# Shaping an antibody Fv against ribosomal protein eS6

The target is the archaeal small ribosomal subunit protein eS6.

Target sequence: MEIKLVISDPSSGKAHQFELKDEKARIFLGKKIGDTVDLTPIGFPGYKVKITGGSDKDGFPMRKDVQGTGRRRILLSSGPGYRPREKGIRKRKTVRGNTISEEIVQVNVKVIESGEKSLEELRGG

Starting Fv, numbered sequentially along each chain: VH: QVQLQQSGPRLVRPSQTLSLTCAISGDSISNSDALWSWIRQSPSRGLEWLGRTLGYKPSNNDYAVSVKSRITVNPDTSRNQFTLQLNSVTPEDTALYYCARLEISLQGGRREYWGQGTLVTVSS VL: QSALTQPASVSGSPGQSITISCTGTSSDTEYFLLVSWYQQHPDKAPKVLLYDVSKRPSGVSSRFSGSKSGNTASLTISGLQAEDQADYHCSSLASNAKLVFGGGTKLTVL

Computed backbone of the complex, before any changes:
Amino acid sequence: MEIKLVISDPSSGKAHQFELKDEKARIFLGKKIGDTVDLTPIGFPGYKVKITGGSDKDGFPMRKDVQGTGRRRILLSSGPGYRPREKGIRKRKTVRGNTISEEIVQVNVKVIESGEKSLEELRGG
Amino acid sequence: QVQLQQSGPRLVRPSQTLSLTCAISGDSISNSDALWSWIRQSPSRGLEWLGRTLGYKPSNNDYAVSVKSRITVNPDTSRNQFTLQLNSVTPEDTALYYCARLEISLQGGRREYWGQGTLVTVSS
Amino acid sequence: QSALTQPASVSGSPGQSITISCTGTSSDTEYFLLVSWYQQHPDKAPKVLLYDVSKRPSGVSSRFSGSKSGNTASLTISGLQAEDQADYHCSSLASNAKLVFGGGTKLTVL
């Protein structure tokens, strides 16, 4: 299992990307959008994050309002998976459920608590 | 080399606070790669992780659910040490207490350092 | 109760190989991740033998090896020696990012 972890830092307005493999990536399995995860054990001392989204191996976005780990075709007005060209147009789009499985390749999180080292230091160092 | 030296009382009465100190030599408590931890061992429960500190940021301290309401781990940068405080002890808190420098996900051959252990008996 | 299950005891003769199991017992969101193994001789602090399932720290004999399949990890000691007589503990990371230990296994060298 390999994921791209995208960490958004609200305090700086920046996002940082990290590659996680195998046991470190598996810390996210079974977690849902909205869950808090302590990243300390996987090399981010003092960082707690909240899962905001992600995408699967074929690029289908996760949605908080879709239960489970599977893909579903749903009627969308807007949001992850659909940006309408005109307001009010709805279309059926394929999305991924809110629960992380081994088929997820990107996990988006936002920082809730920062560690002592900055994300720049952790990526570089 | 890193050494952890424990100190504190070996007998504590029920309802009192158990307080132990772990002094660090060969490393700094401010080392952000270290998980400064307390672990205890008893015949009935085996090894039990109690909690850890990341230095002087209390919001990042983490504790075992079983003791969360009673435990505090306090780092002291000026003395390069950290303490365990466990409130309202009962005889079930009788155990051999270890402090340890744990390191997860950061390693060149992953080095853990443990204190010598302090046997604490809780009885009247 | 321990979150991780180990046999209470195992035994073997010098020169044999033995295996100690460690099984996660969680049902919900708990994970069995980043398994470590510790050796503890009487009146001594635990010493890490393996981390991240199978990695050996510097100075640990290659006689110690580890594996994990599903919810069970194994410590294998090959070429059993008298000095291997000790207690052995597994640990893992639970889903709430907290460290948990198994109940321990007493190894007797016959």

All structures and binding effects described here are predicted by computation rather than measured at the bench.

## CDR-H2 and CDR-L1

The first mutant is heavy L54->Y, and its predicted binding is unchanged from the starting Fv, which serves as the template. The leucine, in CDR-H2, only grazes target T40, P45 and G46, whereas tyrosine rests against all three and hydrogen-bonds to T40. Heavy L35 and L106 also gain contacts, but heavy R52 loses its salt bridge to target D38 and heavy N60 its packing against target G46. Gains and losses may cancel, and the mutation is not kept.

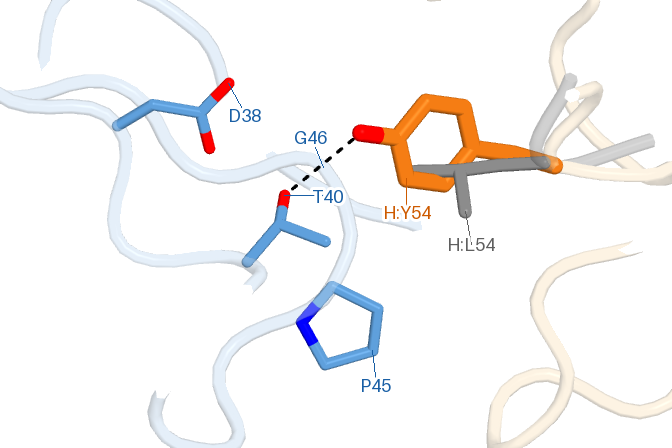
Heavy L54->Y, with the old side chain in gray, the new one in orange, and target D38, T40, P45 and G46 in blue. Here and below, any dashes link polar atoms that lie close in one sampled model; the description keeps to bonds found in a majority of the models.

Light Y31->A/L33->K is predicted to bind far more weakly than the template. Both original CDR-L1 residues lie against I27 in a target helix, and the leucine also meets target R26. The mutant cannot be placed reliably on the target, so its contacts are unknown. Losing an aromatic ring could hurt, as could putting a positive charge beside R26, but the two effects cannot be separated.

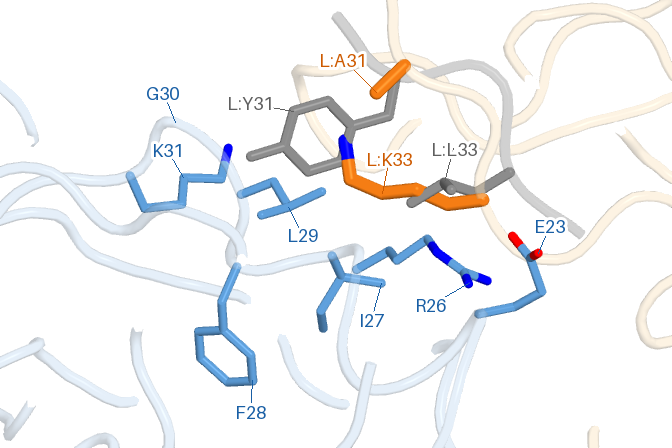
Light Y31->A/L33->K near target E23, R26, I27 and L29.

With heavy K57->S, predicted binding stays about the same. The lysine donates a hydrogen bond to the backbone of target S114, while the shorter serine finds no lasting partner. That bond may be worth little, or new CDR-H3 contacts with target I42 and G43 may compensate. The template keeps its lysine.

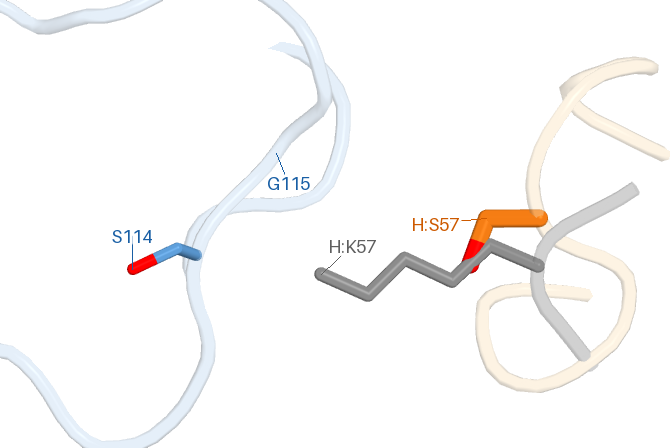
Heavy K57->S beside target S114 and G115.

Light L33->A is level with the template by the score. Alanine gives up the leucine's contacts with target R26 and I27 and merely brushes E23. Elsewhere, CDR-H3 gains contact with target G43, and light K68 comes near the like charge of target R26. The leucine stays, although its bulk appears dispensable. The earlier double mutant therefore probably suffers from the added lysine, the missing tyrosine or both.

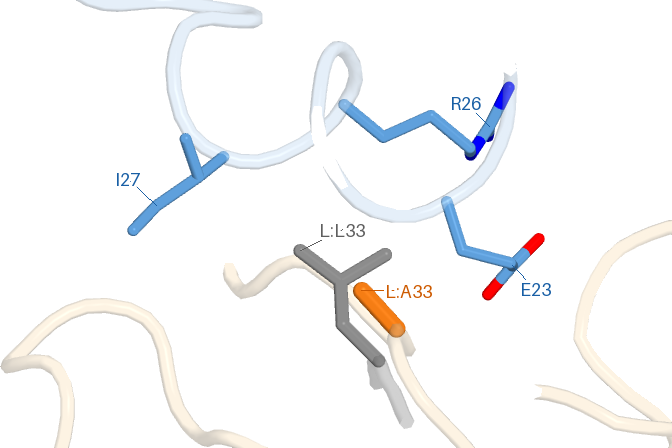
Light L33->A with target E23, R26 and I27.

## CDR-H3 and the surrounding loops

The mutant heavy S59->R/I104->V is predicted to bind more tightly and becomes the template. In CDR-H2, the serine lightly touches target K48 and E113, and the arginine makes no steady contact. In CDR-H3, the isoleucine meets only target P41, whereas valine, one carbon smaller, sits against P41, G43 and P45.

Other contacts appear too: heavy L35 meets target T40, heavy L106 meets target F18, and heavy Y56 hydrogen-bonds to the backbone of target P45. A smaller side chain may let this proline- and glycine-rich target loop settle closer, but neither mutation is tested alone, so the credit belongs to the pair.

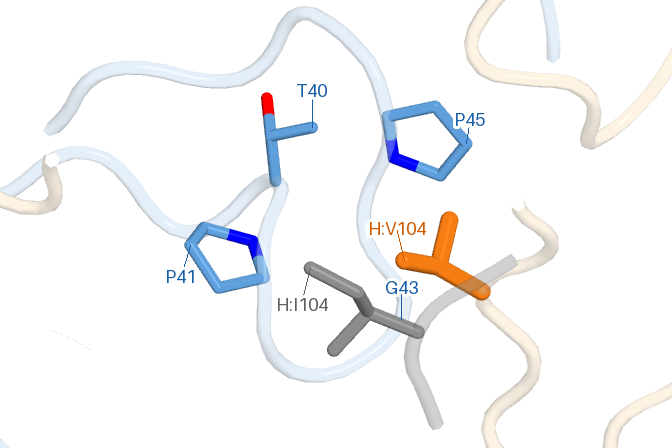
Heavy I104->V against target T40, P41, G43 and P45.

Heavy L106->I leaves predicted binding unchanged from the new template. The leucine spans a largely hydrophobic patch formed by target F18, G43, F44 and L122. Isoleucine, which branches closer to the backbone, covers only G43 and F44, with a main-chain hydrogen bond to target K24. Heavy Q107 also loses its bond to the backbone of target G125. The remaining nonpolar contact seems sufficient, but leucine is retained.

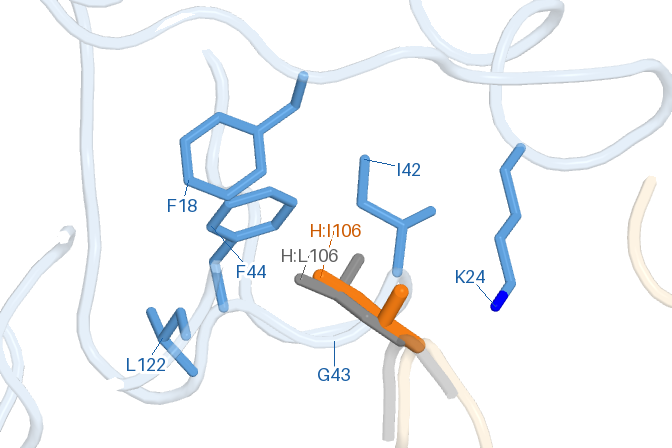
Heavy L106->I among target F18, K24, G43, F44 and L122.

Light L33->E is far inferior by the score. Glutamate forms a salt bridge with target R26, but it leaves I27 and lies against the acidic E23. Although light L34 picks up the I27 contact, it loses its backbone hydrogen bond to target E23. Light V53 also parts from E23, and heavy Q107 from target G125. Since alanine is tolerated here in the earlier template, the likely problem is the added charge rather than the missing leucine. A new salt bridge need not repay the disturbance around it.

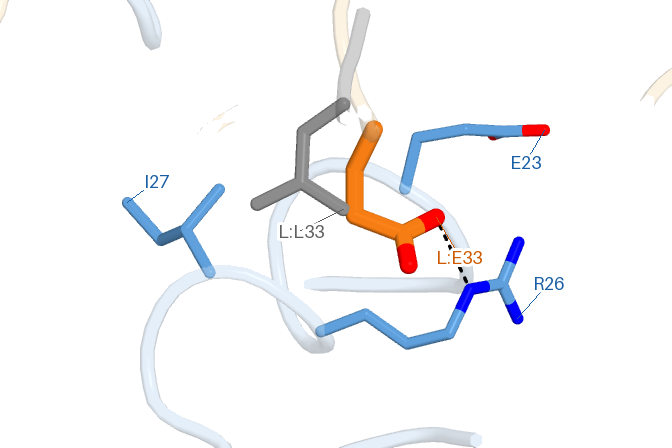
Light L33->E next to target E23, R26 and I27.

For heavy Y56->M, predicted binding is essentially unchanged. This CDR-H2 tyrosine lies along target G115 and E116 and hydrogen-bonds to the backbones of P45 and E116. Methionine offers only a bond from its own backbone to E116. Heavy K57 also releases target S114, while heavy L54 gains contact with target P45. The contacts do not clearly explain why the losses cost so little, and the template keeps tyrosine.

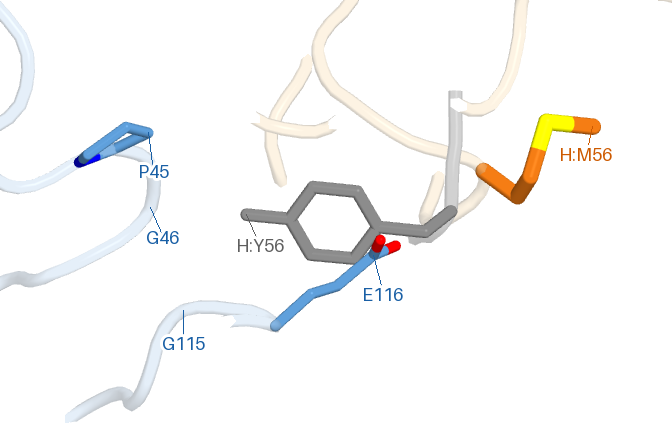
Heavy Y56->M with target P45, G46, G115 and E116.

## Around target P41

Light L93->Y improves predicted binding and is carried forward into the template. Both the old and the new CDR-L3 side chains rest on target P41. Aromatic rings often stack favorably against proline, so tyrosine may make more of the same contact. The surroundings shift as well: heavy L54 gains target P45 and light A97 gains target D38, while heavy Q107 loses its bond to target G125.

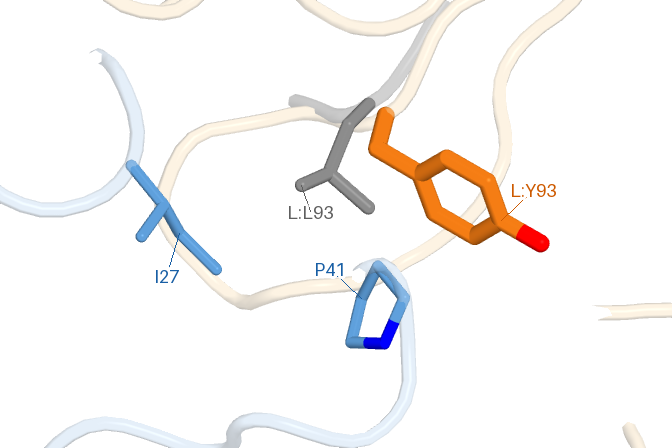
Light L93->Y beside target I27 and P41.

Against this template, heavy L35->I/V104->L is predicted to bind more weakly. Heavy position 35, in CDR-H1, touches target T40 with either side chain. At heavy 104, leucine keeps target P41 but loses G43 and P45, recalling the starting isoleucine. This fits a preference for the more compact valine, although the mutation at 35 may share the blame.

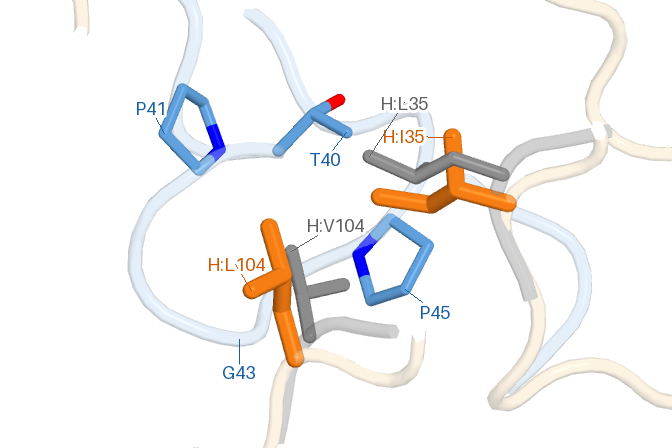
Heavy L35->I/V104->L around target T40, P41, G43 and P45.

## Polar contacts and light-chain packing

Heavy N60->D/S105->T is comparable to the template by the score. The CDR-H2 asparagine only skims target G46, E113 and S114, and aspartate places a negative charge near E113. In CDR-H3, the serine's backbone hydrogen bond to target K24 gives way to faint threonine contacts with K24 and G43. Both changes look unfavorable, so the contacts do not explain the neutral result. Neither is kept.

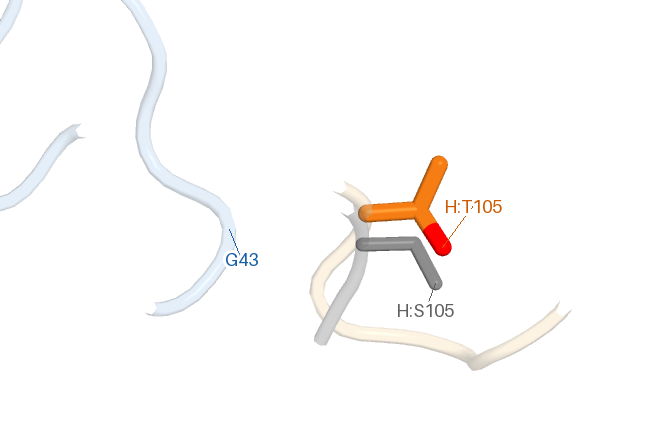
Heavy S105->T near target G43.

Predicted binding is also unchanged by heavy D33->S. The CDR-H1 aspartate forms a salt bridge with target K117, whereas serine scarcely reaches K117 or P45. Charged groups give up favorable interactions with water in order to pair, which may leave this bridge with little net value. The template is left as it is.

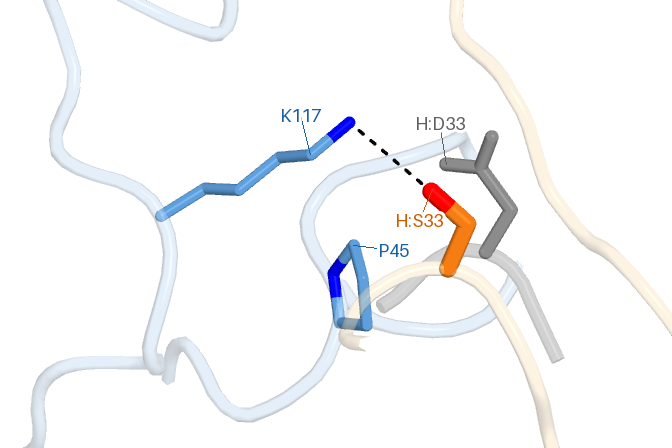
Heavy D33->S with target P45 and K117.

Heavy K57->N/light A97->H makes no appreciable difference to predicted binding. Like serine before it, asparagine drops the hydrogen bond to target S114. In CDR-L3, alanine touches target D38 and P41, while the larger histidine keeps D38 and trades P41 for I27 and V37. Light K68 also loses its packing against target E23. The exchange appears roughly even and is not adopted.

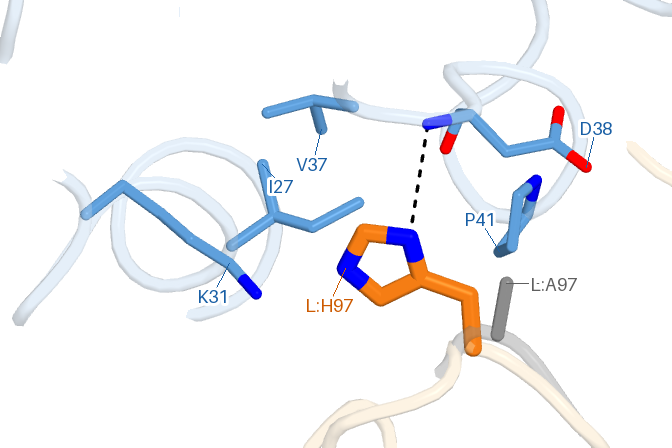
Light A97->H among target I27, K31, V37, D38 and P41.

With light L33->M/Y93->M, predicted binding is reduced. Each methionine keeps its predecessor's partners, target R26 and I27 for light 33 and target P41 for light 93, so the contacts alone give no explanation. Because position 33 tolerates alanine and position 93 favors tyrosine over leucine, loss of the aromatic ring is the likelier cause, though this mutant does not isolate it.

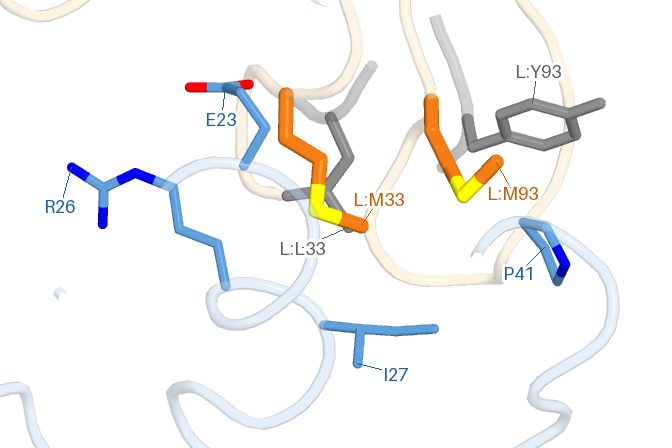
Light L33->M/Y93->M with target E23, R26, I27 and P41.

Heavy S32->A is predicted to bind about as tightly as the template. Both small CDR-H1 side chains lie against target K117, which suggests that the serine hydroxyl adds little. The serine remains.

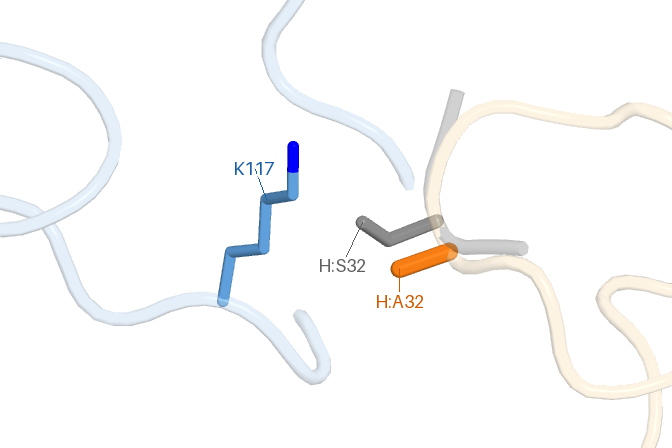
Heavy S32->A beside target K117.

## The interface as a whole

The best design carries heavy S59->R/I104->V and light L93->Y. It is predicted to bind more tightly than the starting Fv, with moderate confidence in the modelled interface.

Final sequence: VH: QVQLQQSGPRLVRPSQTLSLTCAISGDSISNSDALWSWIRQSPSRGLEWLGRTLGYKPRNNDYAVSVKSRITVNPDTSRNQFTLQLNSVTPEDTALYYCARLEVSLQGGRREYWGQGTLVTVSS VL: QSALTQPASVSGSPGQSITISCTGTSSDTEYFLLVSWYQQHPDKAPKVLLYDVSKRPSGVSSRFSGSKSGNTASLTISGLQAEDQADYHCSSYASNAKLVFGGGTKLTVL

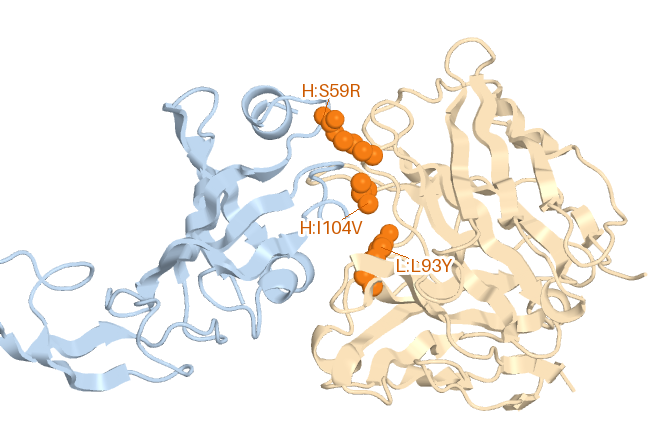
The whole final complex, with the target in pale blue, the Fv in pale orange and the side chains that differ from the start as orange spheres.

The predictions favor a close fit around the target loop from T40 to P45. Light 93 does best with an aromatic tyrosine against target P41, the only gain traced to a single mutation. Heavy 104 appears to suit a compact valine, although that gain comes together with arginine at heavy 59. Beside it, heavy 106 accepts either leucine or isoleucine against target G43 and F44.

The contacts along target S114 to K117 look more forgiving, since the substitutions tried at heavy 32, 33, 56 and 57 leave predicted binding unchanged. At the target helix bearing E23, R26 and I27, the predictions favor an uncharged residue such as leucine or alanine at light 33, with light L34 and V53 still engaging E23. They argue against a charge at light 33, even one that makes a salt bridge. Less certainly, because the evidence comes from double mutants, they also discourage removing the ring of light Y31 or enlarging heavy V104.